Scientist: The target is a polymer-forming cytoskeletal protein from Alicyclobacillus: MGDGAKPKLTVMGQSTAAGGDFGRVRIMGQAVVKGPLTCERLRVMGELEARADVSAEAATIMGQASCRGDVTAAKLQVMGALECDGHLSAGVFKTAGEVVVRGNCGADRALIRGALTVEGLFSADEARFRLHGPCRVREMGMGRLTVELPRYLWKSSMRRHGTLEADVIEADEVHLVHTRARVVRAQVVRLGPGCEIERVEYGQSYEAHPDAKVGRVIDAGRPE

The starting minibinder is: MEVIVYLEGEMILNIFGYIDEDGKKRYDIYFRKRELEPDDPDTEKPYMESLEEIIEYLEKLKKELPEEHAEVIQDVIEEFKKILEE

Modelled complex:
């Protein structure tokens, strides 16, 4: 459909809406949306309970949102909290807040600077984790995965940082710190301090910091 | 309006917007450690009467913060500027 103006939705108090197709959706109060919500821009500066799928071109969560269905966005930024009971799919996914995805999570590019839980598969072309909070992802499939420590400049004593915990990490290239996993499988594997990996399978190169704990390392490009 | 922004797992910026008994818009702003409640004595509680005042406060706060926190605050500033343009 072409260039027609779409309606706008703004919630200032408490409201229940049926859903629909909108241009701009702005939640500054507390909203329950019963049906599918499609929009060009979603801004949550209050509380949103979506009871079906949410699809946006751009979404920014500076409040609290929950979705019982799937969340799809070309750009998604979470600075507050998001719970997604279904699958989350984004072109660009950035978070500094807290995100829980009960299903699978997919992105072209992801920057995770807060707490993240993905109960299914987290796949991305490129993902960067800065461990400001705990991250738990059952399985990961990446082109490039980089995990690094936060740079703490606030007045906290020596940092409590998060960790990345996963069962299986598959990628073309991984650079990991403070990551715990059963299996890491990649062409290029670089393990920094704090890593605890039961099995590494590499195709091209493997490098590990002396403090990394690795149970078994297998060169997948050579026979036993 | 209830804004909550986590500053990389350590600090929280809260902004609460409401209408006071005189019908005027007010905003309460808290910048606090994650483990403190808004009514904790260590929680800062300035209030503002406009989005422009919130932006001015955030610009000043940004200058006092580490680069990583300042980047998130800048994103919040940009969102508020967009609201003013609408």
């Amino acid at each position: 459909m072409g260039d027609g103006a779409k309606p706008k939705l703004t919630v200032m108090g408490q409201s229940t809406a049926a859903g629909g197709d909108f241009g701009r959706v702005r939640i500054m109060g507390q909203a329950v949306v019963k049906g599918p919500l499609t929009c060009e821009r979603l801004r949550v500066m209050g509380e949103l309970e979506a009871r079906a799928d949410v699809s946006a071109e751009a979404a920014t969560i500076m409040g609290q949102a929950s979705c019982r269905g799937d969340v799809t966005a070309a750009k998604l930024q979470v600075m507050g909290a998001l719970e997604c009971d279904g699958h989350l799919s984004a072109g660009v996914f950035k978070t500094a807040g807290e995100v829980v995805v009960r299903g699978n999570c997919g992105a072209d590019r992801a920057l995770i600077r807060g707490a993240l839980t993905v109960e299914g598969l987290f796949s991305a072309d490129e993902a960067r984790f800065r461990l400001h909070g705990p991250c738990r992802v059952r399985e990961m499939g990446m082109g490039r995965l980089t995990v690094e420590l936060p740079r703490y400049l606030w007045k906290s004593s020596m940092r409590r940082h998060g960790t990345l915990e996963a069962d299986v990490i598959e990628a073309d290239e991984v650079h990991l710190v403070h990551t715990r996993a059963r299996v890491v499988r990649a062409q290029v594997v670089r393990l920094g301090p704090g890593c605890e990996i039961e099995r590494v399978e590499y195709g091209q190169s493997y490098e590990a910091h002396p403090d990394a704990k690795v149970g078994r390392v297998i060169d997948a490009g050579r026979p036993e | 309006m209830e804004v909550i922004v986590y500053l990389e797992g350590e600090m929280i910026l809260n902004i609460f917007g409401y209408i006071d008994e005189d019908g005027k818009k007010r905003y309460d702003i808290y910048f606090r450690k994650r483990e403190l409640e808004p009514d904790d004595p260590d929680t800062e509680k300035p209030y503002m009467e406009s989005l422009e005042e919130i932006i001015e406060y955030l610009e000043k706060l940004k200058k006092e913060l580490p680069e990583e926190h300042a980047e998130v605050i800048q994103d919040v500033i940009e969102e508020f500027k967009k609201i003013l343009e609408e």

Colleague: All structures and outcomes here are computed, not measured, with each effect resting on a structure prediction model's interface score.

Scientist: The first trial changes binder Ile83 to Lys. In helix 2, the isoleucine lies against target Arg26 and Met45. What happens?

Colleague: The modelled interface deteriorates sharply, so Ile83 stays. No reliable pose emerges, but lysine plausibly spoils a nonpolar contact while bringing positive charge toward an arginine.

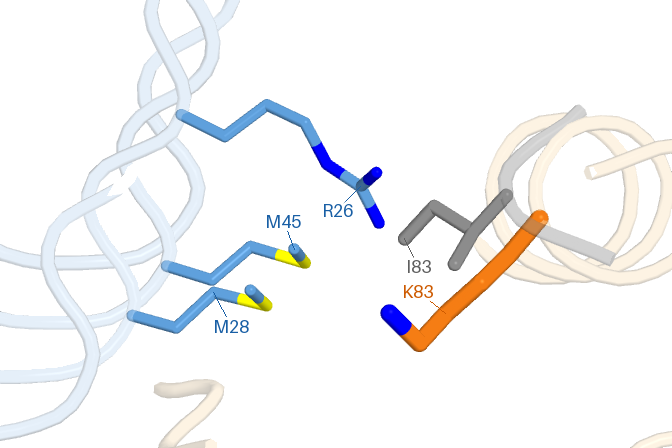
Binder Ile83 to Lys, with the old side chain gray, the new one orange, and target Arg26, Met28 and Met45 blue. Dashes in these pictures mark polar contacts in a single prediction; the text follows the consensus of the predictions, so the two can differ.

Scientist: What about Leu65 to Trp, in a binder loop where the leucine touches target Trp154?

Colleague: It is inferior by the score to the parent, the best design so far, and is dropped. The binder cannot be placed with confidence, so crowding by the larger ring is only a guess.

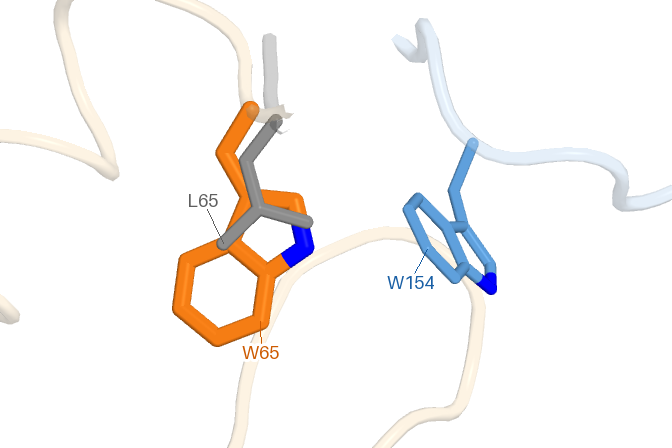
Binder Leu65 to Trp beside target Trp154, with the variant overlaid on the parent's pose.

Scientist: Next is Glu68 to Asp in binder helix 2. The glutamate forms salt bridges with target Arg130 and Arg151 and a hydrogen bond with His132.

Colleague: The modelled interface improves, and this becomes the parent. Asp68 lacks the Arg130 bridge here but keeps the other links, rests against His132 and hydrogen-bonds to the Arg151 backbone. The shorter side chain probably seats its charge more snugly. Elsewhere, binder Glu67, Asp75 and Glu86 gain salt bridges, while some packing against target Trp154 and Met62 is lost.

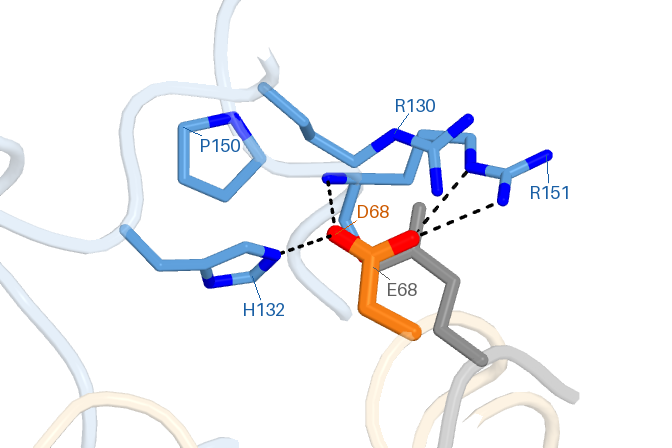
Binder Glu68 to Asp among target Arg130, His132, Pro150 and Arg151.

Scientist: On the same helix, Asp75 hydrogen-bonds to target Gln77 and pairs with target Arg113. How does Asp75 to Lys fare?

Colleague: It is predicted to weaken binding greatly, and the parent stands. There is no trustworthy pose to inspect, but reversing the charge likely turns attraction to Arg113 into repulsion.

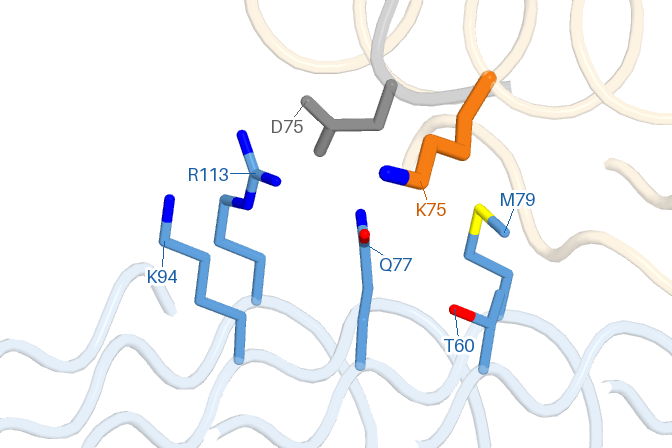
Binder Asp75 to Lys near target Gln77, Met79, Lys94 and Arg113.

Scientist: And Phe80 to Ile? This ring in binder helix 2 only grazes target Met45.

Colleague: The change is predicted to be deleterious and is not kept. Ile80 has no consistent target contact, although binder Glu86 gains a bridge to target Arg24. The contacts do not explain the loss well; perhaps phenylalanine supports the binder's own fold.

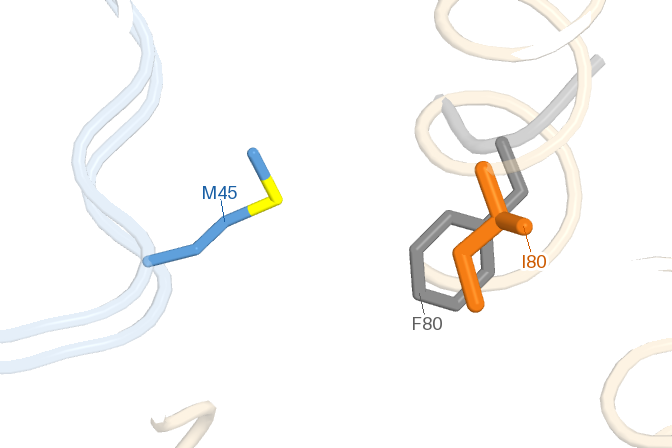
Binder Phe80 to Ile, shown with target Met45.

Scientist: Suppose we change binder Asp75 to Leu, placing a nonpolar group where the acid meets target Gln77 and Arg113.

Colleague: The modelled interface deteriorates, so aspartate remains. Leucine leans on target Met79 but gives up both polar links, and binder Glu71 loses its bridge to target Arg130. Added packing apparently cannot repay those losses. Removing the charge costs less than reversing it, which fits a preference for an acid here.

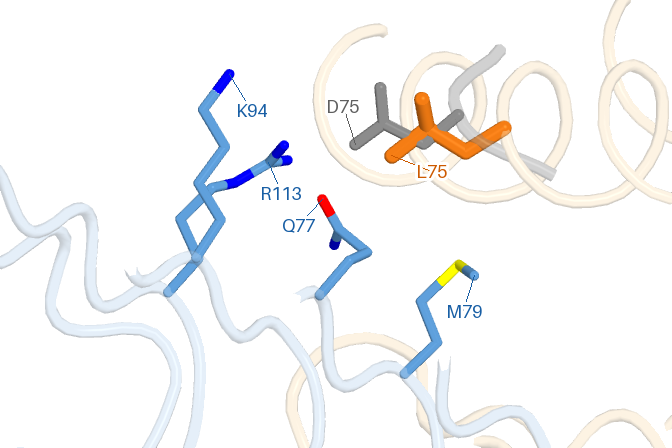
Binder Asp75 to Leu amid target Gln77, Met79, Lys94 and Arg113.

Scientist: In binder strand 1, Glu2 makes backbone hydrogen bonds with target Met45 and Gly46. What does Glu2 to Arg do?

Colleague: It is superior by the score, and Arg2 joins Asp68 in the parent. The backbone bonds persist, with no new contact in this comparison. In the starting design Glu2 sits near target Glu47, so replacing a like charge with an opposite one is a plausible reason.

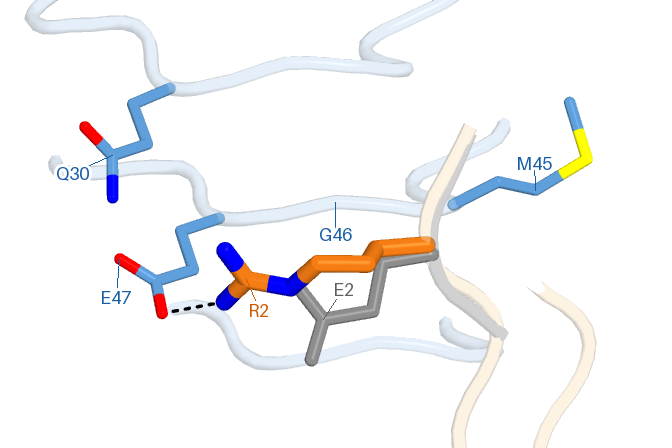
Binder Glu2 to Arg alongside target Gln30, Met45, Gly46 and Glu47.

Scientist: Further along that strand, Val5 nestles against target Met62 and Met79. What of Val5 to Leu?

Colleague: It is predicted to weaken binding, and valine is retained. Leucine touches the same methionines, and binder Val3 also reaches Met62, so the contacts leave the result unexplained. Valine's compact shape and preference for strands may matter.

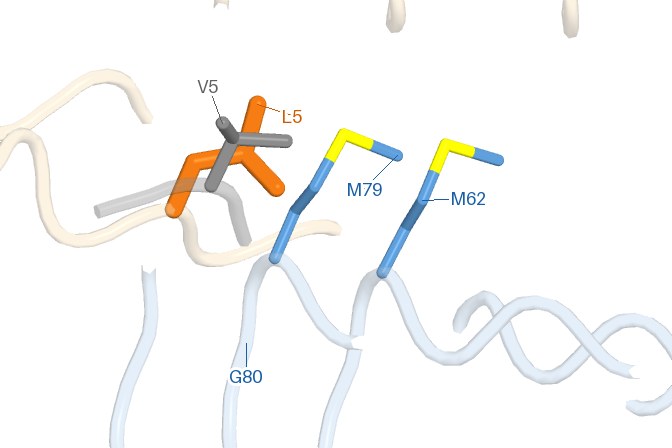
Binder Val5 to Leu next to target Met62, Met79 and Gly80.

Scientist: Now binder Asp75 to Glu. In this parent, the aspartate hydrogen-bonds to target Gln77 and bridges to both Lys94 and Arg113.

Colleague: That is predicted to be neutral, so the parent is unchanged. Glutamate keeps the Gln77 hydrogen bond and the Arg113 bridge, though not the one to Lys94. Taken with lysine and leucine, this suggests that negative charge matters more than length here.

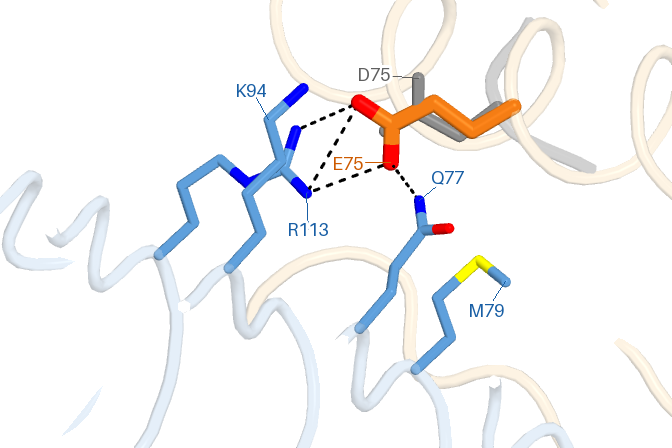
Binder Asp75 to Glu, with target Gln77, Met79, Lys94 and Arg113.

Scientist: Glu67, in binder helix 2, lies along target Arg151 and pairs with its charge. How about Glu67 to Asp?

Colleague: The score is about level, and Glu67 stays. Aspartate leaves Arg151 and touches target Leu153 instead. The bridge may be dispensable because binder Asp68 already engages that arginine.

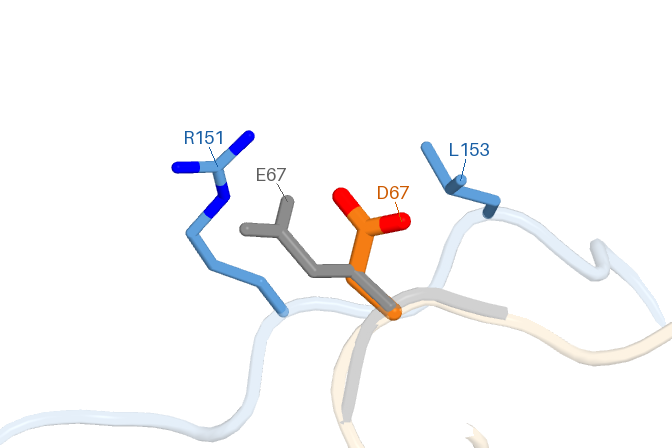
Binder Effect site Glu67 to Asp near target Arg151 and Leu153.

Scientist: In binder strand 1, Ile4 bonds backbone to backbone with target Met62 and touches target Gln64. What follows from Ile4 to Leu?

Colleague: The modelled interface holds steady, and the change is not adopted. Leucine preserves both contacts, while binder Glu8 picks up target Tyr152 without evident benefit. The main contribution at position 4 probably comes from its backbone.

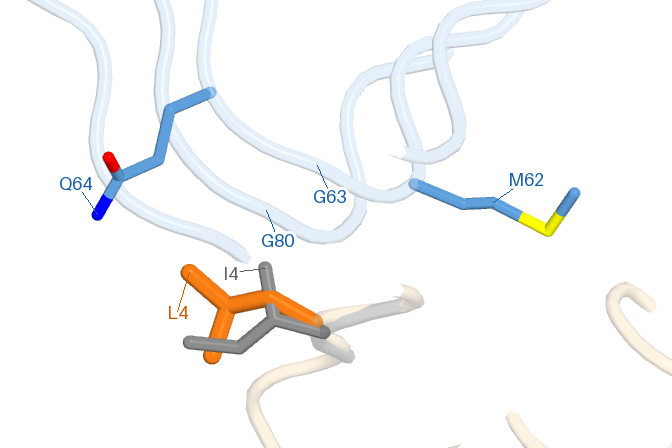
Binder Ile4 to Leu beside target Met62, Gly63, Gln64 and Gly80.

Scientist: Met1 begins that strand, pairing with the backbone of target Met28 and resting on both Met28 and Met45. What about Met1 to Val?

Colleague: It is far inferior by the score, so methionine stays. Valine keeps the backbone bond and the Met28 contact but no longer reaches Met45. A long, flexible side chain spanning both target methionines may anchor this end of the strand.

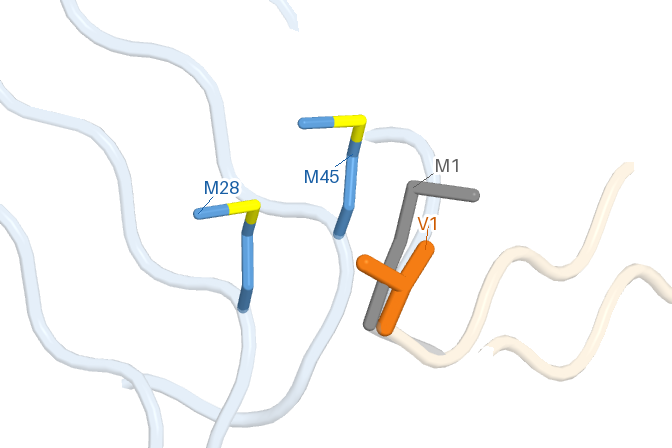
Binder Met1 to Val with target Met28 and Met45.

Scientist: Then binder Val5 to Ala, at the strand position that meets target Met62 and Met79?

Colleague: The change is predicted to be deleterious and is set aside. Alanine loses Met62 and only brushes Met79, and new binder contacts with target Trp154 do not compensate. Since leucine also falls short, this patch seems to suit valine's particular size and shape.

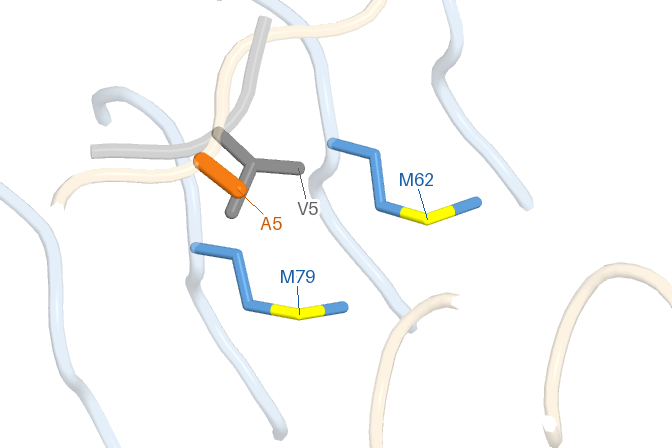
Binder Val5 to Ala facing target Met62 and Met79.

Scientist: Binder Asp68 now bridges to target Arg130 and Arg151, hydrogen-bonds to His132 and the Arg151 backbone, and touches Tyr152. How does Asp68 to Thr compare?

Colleague: The modelled interface deteriorates, and Asp68 is kept. Threonine just skims Arg151 and Tyr152, and binder Asp75 loses its bridge to target Lys94. Shortness alone seems insufficient: aspartate's advantage over both glutamate and threonine likely comes from combining short reach with negative charge.

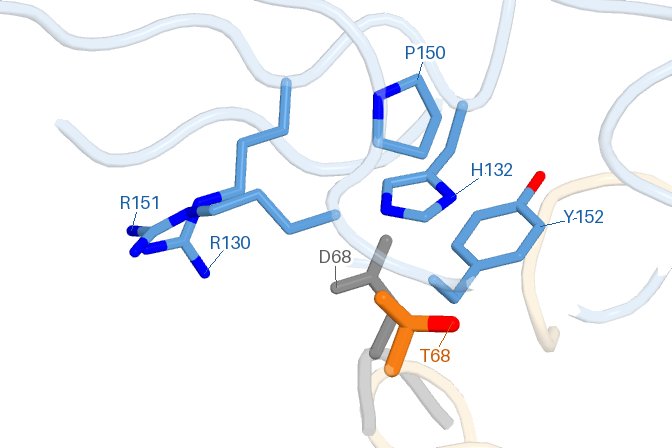
Binder Asp68 to Thr among target Arg130, His132, Arg151 and Tyr152.

Scientist: Consider binder Ile4 to Lys, where isoleucine has the backbone bond to target Met62 and the contact with Gln64.

Colleague: It is predicted to be neutral, leaving the parent as it is. Lysine gives up Gln64 but maintains the backbone bond. As with leucine, strand pairing appears to count for more than this side chain's identity.

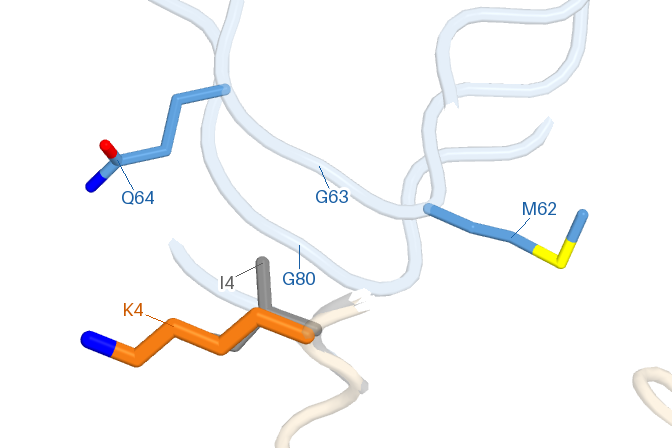
Binder Ile4 to Lys near target Met62, Gly63, Gln64 and Gly80.

Scientist: Glu79, in binder helix 2, forms a salt bridge with target Arg43, hydrogen-bonds to Thr60 and sits against Thr60 and Met62. What does Glu79 to Gln do?

Colleague: The two are comparable by the score, and Glu79 remains. Glutamine keeps the Thr60 and Met62 contacts and replaces the salt bridge with a hydrogen bond to Arg43. Similar shape and hydrogen bonding apparently suffice without the charge.

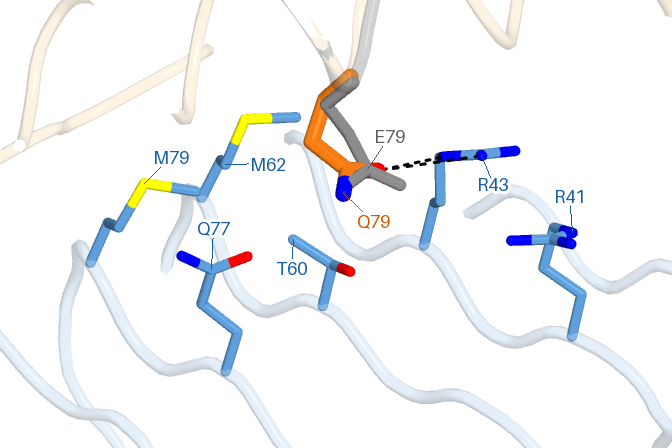
Binder Glu79 to Gln, with target residues including Arg43, Thr60 and Met62.

Scientist: And Glu8 to Pro? The glutamate, at the end of binder strand 1, touches target His132.

Colleague: It is predicted to strengthen binding and is carried forward. Proline still touches His132, while binder Val72 loses contact with target Met79, so the contacts offer no clear explanation. Proline may stiffen the strand's end in a suitable shape.

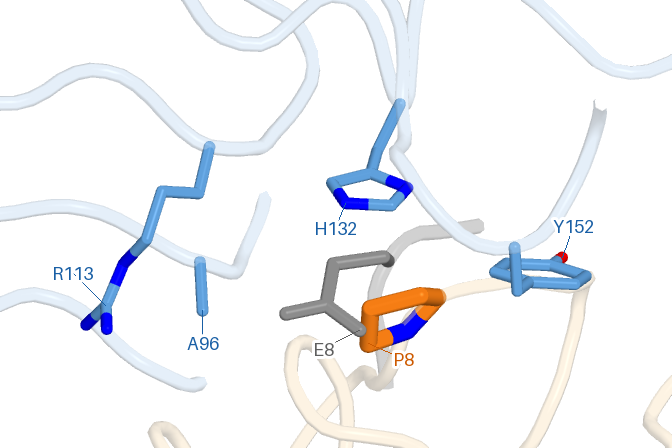
Binder Glu8 to Pro near target Ala96, Arg113, His132 and Tyr152.

Scientist: Which design is best overall?

Colleague: The one combining Glu68 to Asp, Glu2 to Arg and Glu8 to Pro. It is far superior to the start by the score, and its confidently modelled interface includes a salt bridge from binder Arg2 to target Glu47.

Its sequence is: MRVIVYLPGEMILNIFGYIDEDGKKRYDIYFRKRELEPDDPDTEKPYMESLEEIIEYLEKLKKELPEDHAEVIQDVIEEFKKILEE

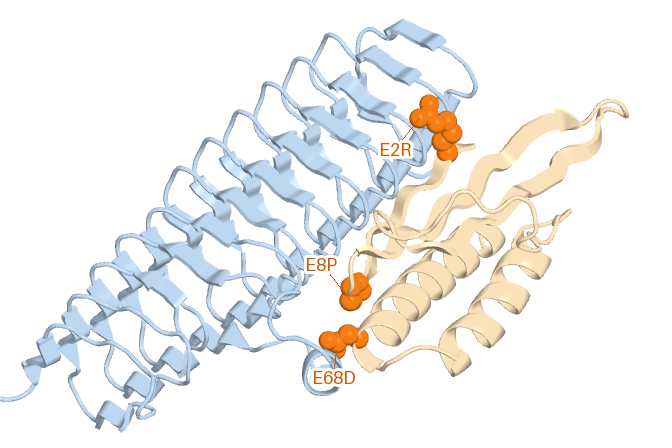
The whole final complex, with the target pale blue, the binder pale orange, and the changed side chains Arg2, Pro8 and Asp68 as orange spheres.

Scientist: So what does this target want from a binder?

Colleague: The predictions favor a strand that pairs with the backbone of target Met28, Met45, Met62 and Met79 and covers their side chains with well-fitted nonpolar groups. In the binder, that means a long methionine at position 1 and a compact valine at 5, helped by Ile83 from the helix. Arginine is preferred to glutamate at 2, near target Glu47, and proline to glutamate at 8.

Along the helix, they favor acids facing the target's basic residues: aspartate at 68 for target Arg130, His132 and Arg151, and either acid at 75 for target Gln77 and Arg113. Binder positions 4, 67 and 79 tolerate the alternatives tried.

They argue most strongly against lysine at binder position 75 or 83 and valine at 1. They also disfavor removing the charge at 68 or 75, making Val5 larger or smaller, enlarging Leu65 to Trp, and trading Phe80 for isoleucine, even though that ring hardly meets the target.